The target was a thioesterase family protein from Bacillaceae.

Target sequence: MQTTTEIIVQEVDLDYLGHVNYNKYIAYLEQGVGDWYDGVGVSHAYLAENKIGTVLVKLEVSYLKEARLGDLLRVVTTPSKVGTKSFVMRQEIYNQRDELITESTKIFVMFNISSRKSTPVIEQIRSGFVDED

Starting minibinder sequence: GPLFAYRFDFGDPDFQRLLERLLAVLDLLFRDPRVAVTFRFEMGGAPVEVRVTAEADPDDPTSPLRLTFEFRLQ

Here is the predicted structure of the unmutated complex.
């Protein structure tokens, strides 16, 4: 399952030099992950109730082009690969001219909070990898 | 609650401080892409270690910047 998250670059996203802060690009990508989790029925409440979590073990982010004030960004979140206890999400940010401005790869590990051990990827997340790729 | 129990919260003040410290040493990372910077901090009361590497051509302002963050739970 692929999701798209729309973001408009706001004045508050800029540093004092008028550039979009690097951490804001990461925040845009995080909104994309949140929307993808919602799409497969995985919420903070669901994770908390079941005492499980997804732990980010690797974030790779490439800053290819600058975003500017007032840009309409599309954060595209795509499931890439699912293992027994881990999964990989690919993300891309496009501007309104369809230019790729940011790309990212995130590796998550499924984790049981009580045992502090990795656990199998839950079915809701695994179902998001079927028939989309 | 603990951040890595739910998801990694990139708005967490500890992660924001990590990014600020990274920006302060960014020139060093650009000089030699084999150099890594390691940060240790607490996130939701748990110790976290993150190793950061950067790839860019410091002599080409149009070169893409790539950051890699590797997180370890301790």
């Amino acid at each position: 399952m692929q999701t798209t998250t729309e973001i408009i670059v706001q004045e508050v996203d800029l540093d004092y030099l008028g550039h979009v802060n690097y951490n804001k690009y990461i925040a845009y990508l995080e909104q994309g992950v949140g929307d993808w989790y919602d799409g497969v029925g995985v919420s903070h409440a669901y994770l908390a109730e079941n005492k499980i979590g997804t732990v980010l073990v690797k974030l790779e982010v490439s800053y290819l082009k600058e975003a500017r004030l007032g840009d309409l960004l599309r954060v595209v979140t795509t499931p890439s690969k699912v293992g027994t206890k881990s999964f990989v999400m690919r993300q891309e940010i496009y501007n309104q001219r369809d230019e790729l401005i940011t790309e990212s790869t995130k590796i998550f590990v499924m984790f049981n909070i009580s045992s502090r051990k990795s656990t199998p990827v839950i079915e809701q997340i695994r179902s998001g990898f079927v028939d989309e790729d | 609650g603990p951040l890595f129990a739910y998801r990694f919260d990139f708005g967490d003040p500890d992660f924001q401080r990590l990014l600020e410290r990274l920006l302060a040493v960014l020139d060093l990372l650009f000089r030699d892409p084999r150099v890594a910077v390691t940060f240790r901090f607490e996130m939701g009361g748990a110790p976290v270690e993150v190793r950061v590497t950067a790839e860019a051509d410091p002599d080409d302002p149009t070169s893409p910047l790539r950051l890699t963050f590797e997180f370890r739970l301790q």

Nothing here rests on measurement: all structures and outcomes were predicted by computation.

## Candidate 1: Asp27Arg

With Asp27Arg, the binder was predicted to bind the target about as before. Neither side chain made a steady target contact from this position in helix 1. Elsewhere, binder Phe8 lost its packing against target Leu56, and binder Leu19 against target Asn23. The starting design remained the running best.

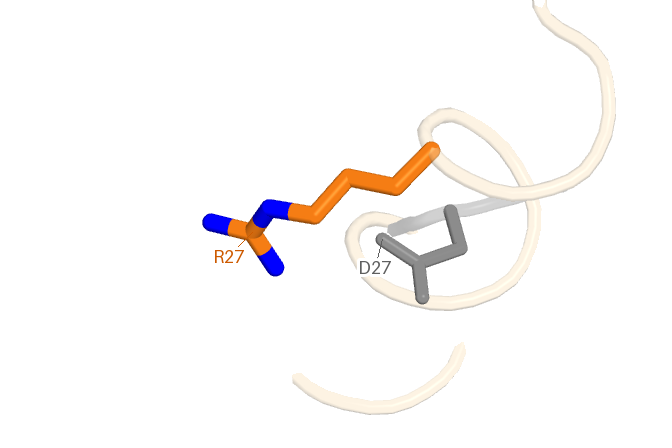
Asp27Arg, with the old side chain in gray and the new one in orange; target residues, blue in close-ups, were too distant to be drawn here. The close-ups each come from a single predicted structure, whose polar contacts are dashed; the text follows the consensus of the predictions, so the two can differ.

## Candidate 2: Phe30Arg

When Phe30Arg was modeled, the complex was stabilized. Contacts did not explain the gain, since neither residue at this helix 1 position steadily touched the target. Arginine may have suited the binder's own surface better than a hydrophobic ring. The mutation was carried forward.

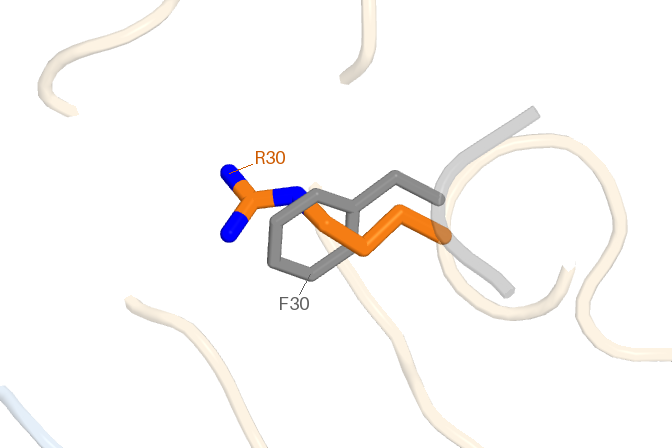
Phe30Arg, with no target residue near enough to be drawn.

## Candidate 3: Gln16Tyr

Gln16Tyr lowered the predicted affinity. In helix 1, the glutamine had only grazed target Asn23, and the tyrosine made similarly faint contact with target Ala27. Binder Phe4 also came away from target Val55, and binder Tyr6 from target Ala48. The bulky ring thus added little locally and may have unsettled the binder's N-terminal loop. It was dropped.

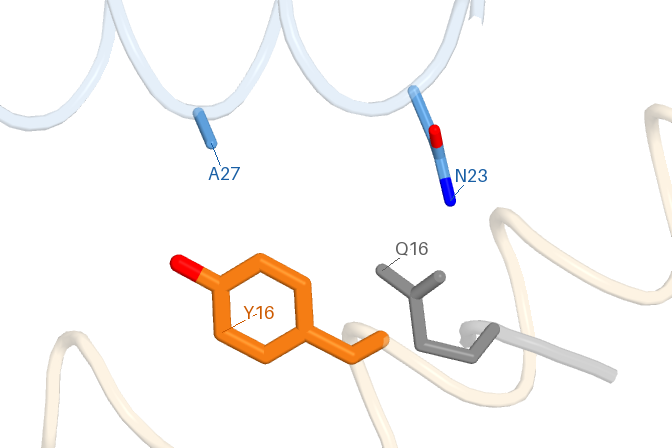
Gln16Tyr beside target Asn23 and Ala27.

## Candidate 4: Phe10Trp

Carrying Phe10Trp, the binder was expected to bind about as readily as the running best. The loop phenylalanine had rested against target Ile26, Glu30 and Lys106; tryptophan kept the first two and exchanged Lys106 for Leu59. A larger aromatic surface apparently offered no net benefit, and the mutation was not kept.

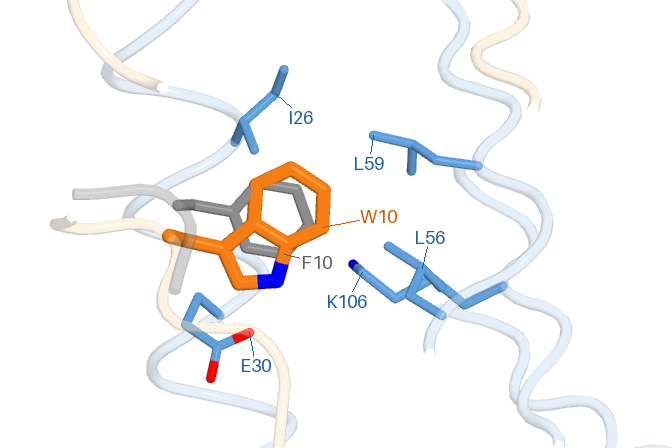
Phe10Trp among target Ile26, Glu30, Leu56, Leu59 and Lys106.

## Candidate 5: Phe10Leu

Modeling Phe10Leu gave a more stable complex. Leucine lay against target Ile26, Glu30 and Leu56, and binder Phe8 took over from binder Phe4 in covering target Val55. The gain came even though binder Asp9 moved close to the like-charged target Glu30. Since tryptophan had brought no benefit, a compact aliphatic side chain may have let this loop settle better than either aromatic did. This became the running best.

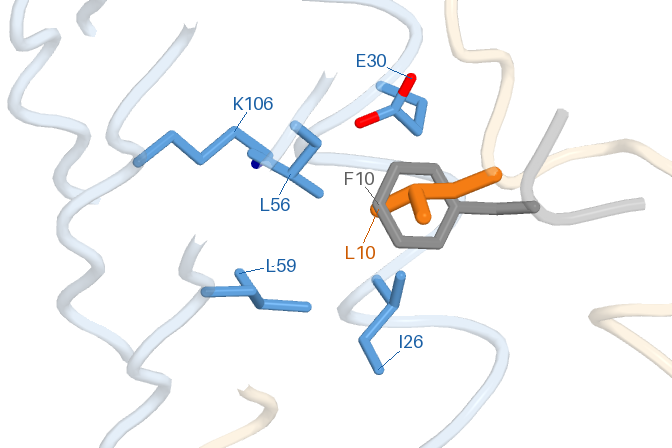
Phe10Leu with target Ile26, Glu30, Leu56, Leu59 and Lys106.

## Candidate 6: Arg7Leu

Arg7Leu left the predicted affinity essentially unchanged. The loop arginine had lain along target Tyr37 and His44, whereas leucine merely brushed target Thr54. That packing seemed to contribute little in this version of the binder. The running best retained Arg7.

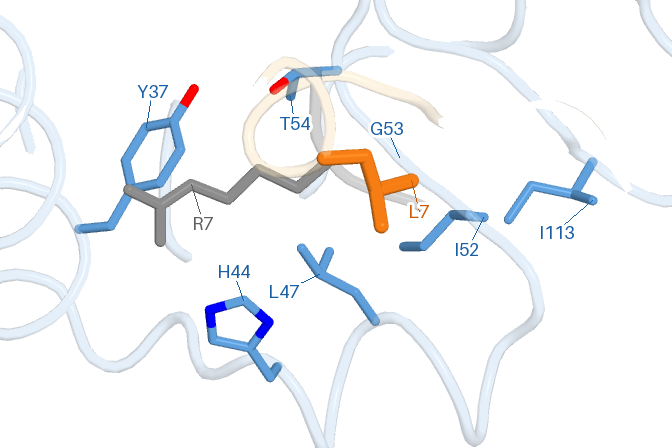
Arg7Leu with nearby target residues, including Tyr37, His44 and Thr54.

## Candidate 7: Leu67Ala

With Leu67Ala, the binder was predicted to bind more readily. This strand 3 residue kept its backbone hydrogen bond to target Val61 but gave up its packing against target Tyr63. Farther off, binder Arg7 formed a salt bridge with target Asp38 and touched target Gly34, while binder Phe4 replaced Phe8 on target Val55. Binder Asp9 moved away from target Glu30, and binder Leu10 lost contact with target Ile26.

Pairing between strands uses backbone atoms, so it can survive the trimming of a side chain. The smaller residue may have let the binder seat itself with better charge pairing in the loop. Ala67 was carried forward.

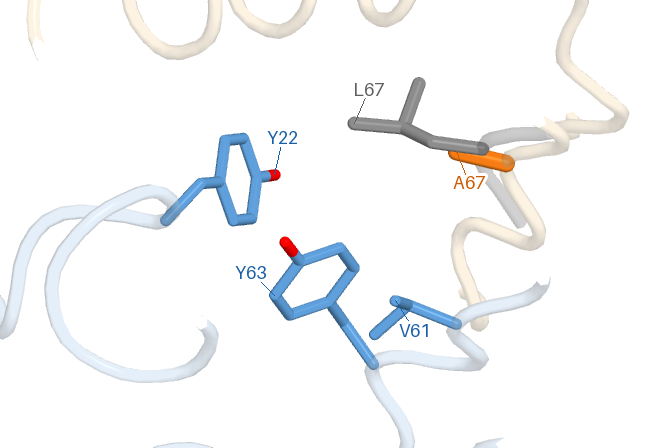
Leu67Ala next to target Tyr22, Val61 and Tyr63.

## Candidate 8: Asp27Arg and Phe69Ile

When Asp27Arg and Phe69Ile were modeled together, the complex was stabilized. Binder Asp27 had scarcely reached target Tyr22. Arginine packed against that ring, formed a salt bridge with target Asp15 and hydrogen-bonded to target Asn21. On strand 3, isoleucine preserved both the backbone hydrogen bond and the packing that phenylalanine had made with target Leu59, although binder Thr68 lost contact with target Glu60.

The new polar contacts offered a plausible explanation, but Asp27Arg alone had made no clear difference in the starting design, and Phe69Ile was not tested alone. Neither could take sole credit. Both entered the running best.

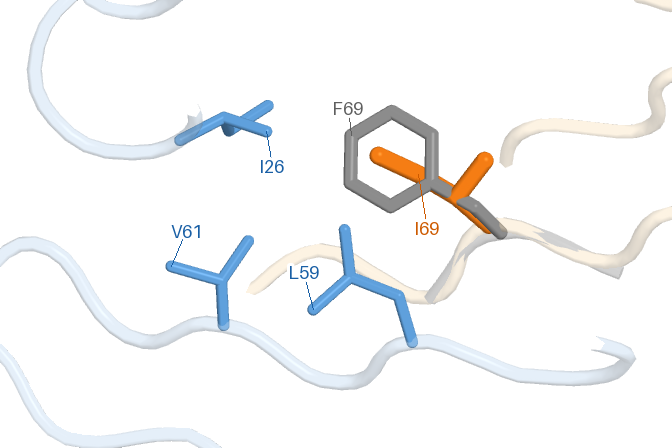
Phe69Ile facing target Ile26, Leu59 and Val61.

## Candidate 9: Tyr6Arg and Leu73Ala

Tyr6Arg with Leu73Ala kept the computed affinity about level. The loop tyrosine had packed against target His44 and Leu47 and hydrogen-bonded through its backbone to target Thr54, which arginine only skimmed. At the end of strand 3, alanine lost the leucine's contacts with target Val55 and Phe111. The contacts did not explain why these losses cost so little. Neither mutation was kept.

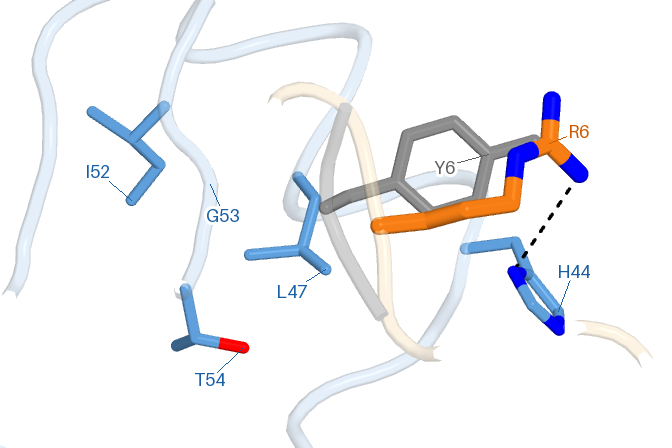
Tyr6Arg near target His44, Leu47, Ile52, Gly53 and Thr54.

## Candidate 10: Phe8Leu and Ala67Leu

With Phe8Leu and Ala67Leu, the binder was predicted to bind far less readily. Binder Phe8 had covered target Glu30 and Leu56, but leucine hardly reached Leu56. The restored Leu67 again met target Tyr63 and kept the backbone bond to target Val61. The whole binder shifted: its Gln16 gained a hydrogen bond to target Asn23, its Tyr6 lost a backbone bond to target Thr54, and its Arg7 parted from target Tyr37 and Asp38.

This fitted the idea that bulk at position 67 hindered the loop's seating, though the loss of the Phe8 ring could also have mattered. Both mutations were discarded.

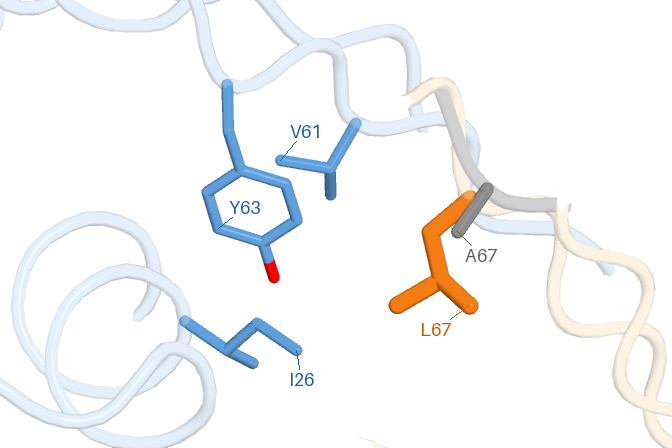
Ala67Leu alongside target Ile26, Val61 and Tyr63.

## Candidate 11: Arg66Tyr

When Arg66Tyr was modeled, the complex was greatly destabilized. The strand 3 arginine had packed against target Ser62, hydrogen-bonded to it and formed a salt bridge with target Glu103. The variant could not be placed reliably on the target, so the tyrosine's contacts were unknown. Losing a long, positively charged partner for the glutamate was a plausible cause. Arg66 stayed.

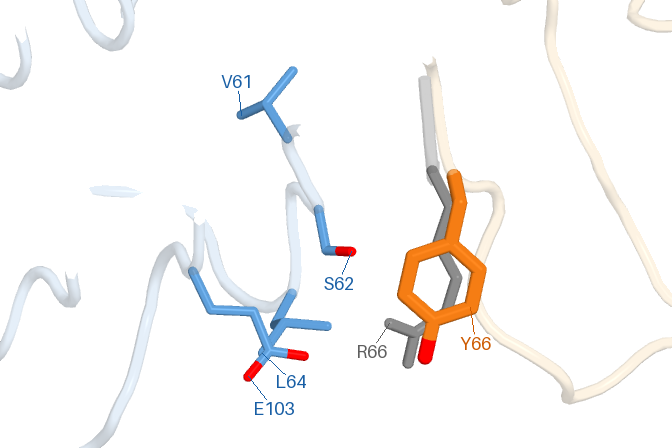
Arg66Tyr, laid onto the earlier design's pose, with target Val61, Ser62, Leu64 and Glu103.

## Candidate 12: Leu23Thr and Phe71Trp

Leu23Thr with Phe71Trp sharply lowered the predicted affinity. In helix 1, leucine had spanned target Asn21, Tyr22 and Asn23; threonine instead hydrogen-bonded to the backbone of Asn23. On strand 3, tryptophan retained the backbone bond to target Val57 and the packing against target Leu56, but its side chain met Leu59 in place of Val57. Binder Glu70 gained contact with target Lys58, and binder Leu19 lost its backbone bond to target Asn23.

Reduced hydrophobic cover from the helix, crowding on the strand, or both could have been responsible. The pair was dropped.

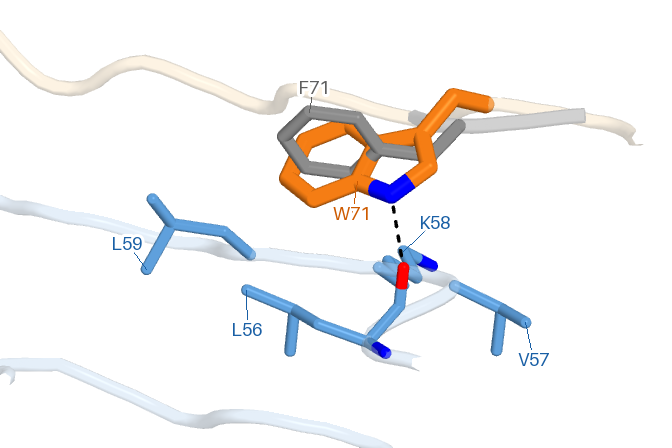
Phe71Trp beside target Leu56, Val57, Lys58 and Leu59.

## Candidate 13: Leu19Met and Leu26Glu

Carrying Leu19Met and Leu26Glu in helix 1, the binder was expected to bind less readily. Methionine still touched target Asn23 and Ile26 but lacked the backbone bond to Asn23. Glutamate stayed against target Tyr22 and Tyr63, adding a hydrogen bond to the latter. Binder Arg30 gained a hydrogen bond to target Tyr22 as binder Arg27 stopped packing there, and binder Arg66 lost its polar bonds to target Ser62 and Glu103.

Partly burying a charge among aromatic rings may have cost more than the new bonds returned, but the two mutations were not separated. Neither was retained.

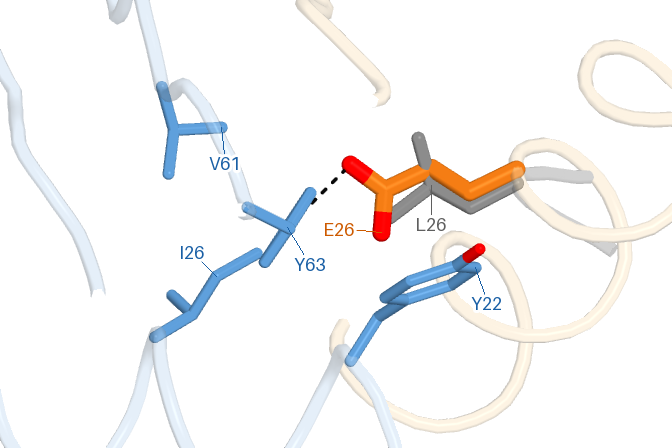
Leu26Glu among target Tyr22, Ile26, Val61 and Tyr63.

## Candidate 14: Leu65Phe

Modeling Leu65Phe gave a much less stable complex. Like leucine, phenylalanine at this strand 3 position packed against target Tyr22 and Tyr63 and paired with the Tyr63 backbone. Elsewhere, binder Leu10, Glu20 and Arg27 gained interactions with target Leu56, Asn21 and Tyr22, respectively. However, binder Tyr6 lost a backbone bond to target Thr54, and binder Arg7 lost its links to target Asp38 and Val42. As suspected for position 67, extra bulk near target Tyr63 may have pried the distant loop loose. Leu65 stayed.

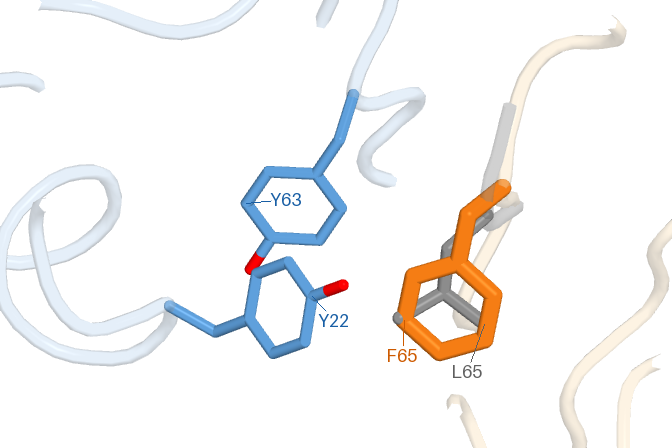
Leu65Phe against target Tyr22 and Tyr63.

## Candidate 15: Leu19Phe

Leu19Phe reduced the computed affinity. Leucine had packed against target Asn23 and Ile26, with its backbone hydrogen-bonded to Asn23. Phenylalanine lay against target Ile26 and Ala27 instead, and binder Phe15 lost contact with target Glu30. The ring probably fitted too poorly to keep helix 1 close to target Asn23; the same backbone bond had been missing with methionine. The running best was unchanged.

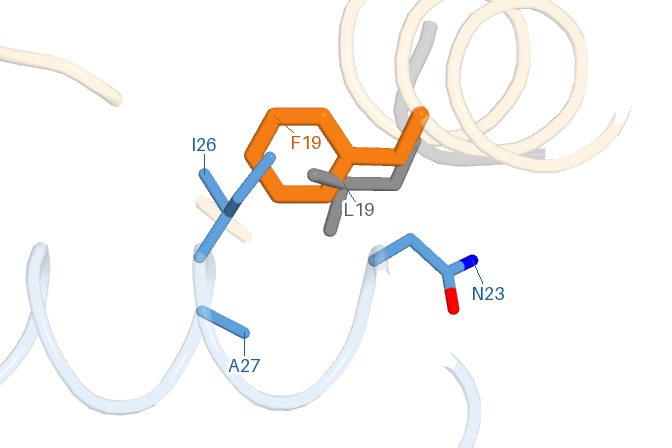
Leu19Phe with target Asn23, Ile26 and Ala27.

## Candidate 16: Ala5Ser

With Ala5Ser, the binder was predicted to bind much as before. The loop alanine had lightly touched target Ile52, Gly53 and Ile113, and serine made equally glancing contact with target Gly53, Thr54 and Ile113. Binder Tyr6 lost a backbone bond to target Thr54 at no clear cost. This peripheral position seemed to accept either small residue, and alanine was retained.

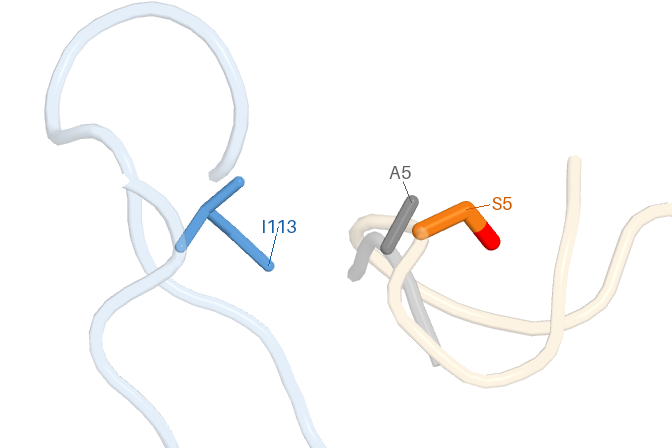
Ala5Ser near target Ile113.

## The best design

Candidate 8 was the best overall, ranking far above the start in the predictions. It carried Phe10Leu, Asp27Arg, Phe30Arg, Leu67Ala and Phe69Ile, and its interface was modeled with confidence.

Final sequence: GPLFAYRFDLGDPDFQRLLERLLAVLRLLRRDPRVAVTFRFEMGGAPVEVRVTAEADPDDPTSPLRATIEFRLQ

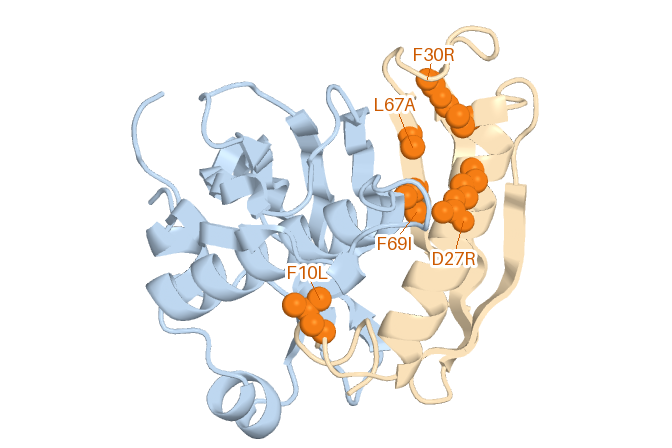
The whole final complex, with the target in pale blue, the binder in pale orange and the side chains that differ from the start as orange spheres.

## What the predictions favored

The predictions favored a binder strand paired with the target's, joining the backbones of binder positions 65, 67, 69 and 71 to target Tyr63, Val61, Leu59 and Val57. Leucine was preferred to phenylalanine at 65, alanine to leucine at 67, and arginine to tyrosine at 66, opposite target Glu103. Binder Ile69 and Phe71 supplied hydrophobic packing.

In helix 1, the favored design placed leucines at 19, 23 and 26 over target Tyr22, Asn23, Ile26 and Tyr63, with arginine at 27 reaching target Asp15. Arginine was also preferred at 30, despite making no steady contact. The binder's loop did best with leucine at 10, accompanied by Phe8 against target Leu56 and Arg7 paired with target Asp38. Binder positions 5, 6 and 73 tolerated the substitutions tried.

The main thing to avoid was added aromatic bulk: new rings at binder positions 16, 19, 65 and 66 each weakened predicted binding. Polar residues at 23 or 26, tryptophan at 71 and leucine at 8 were also suspect, though each was seen only alongside another mutation.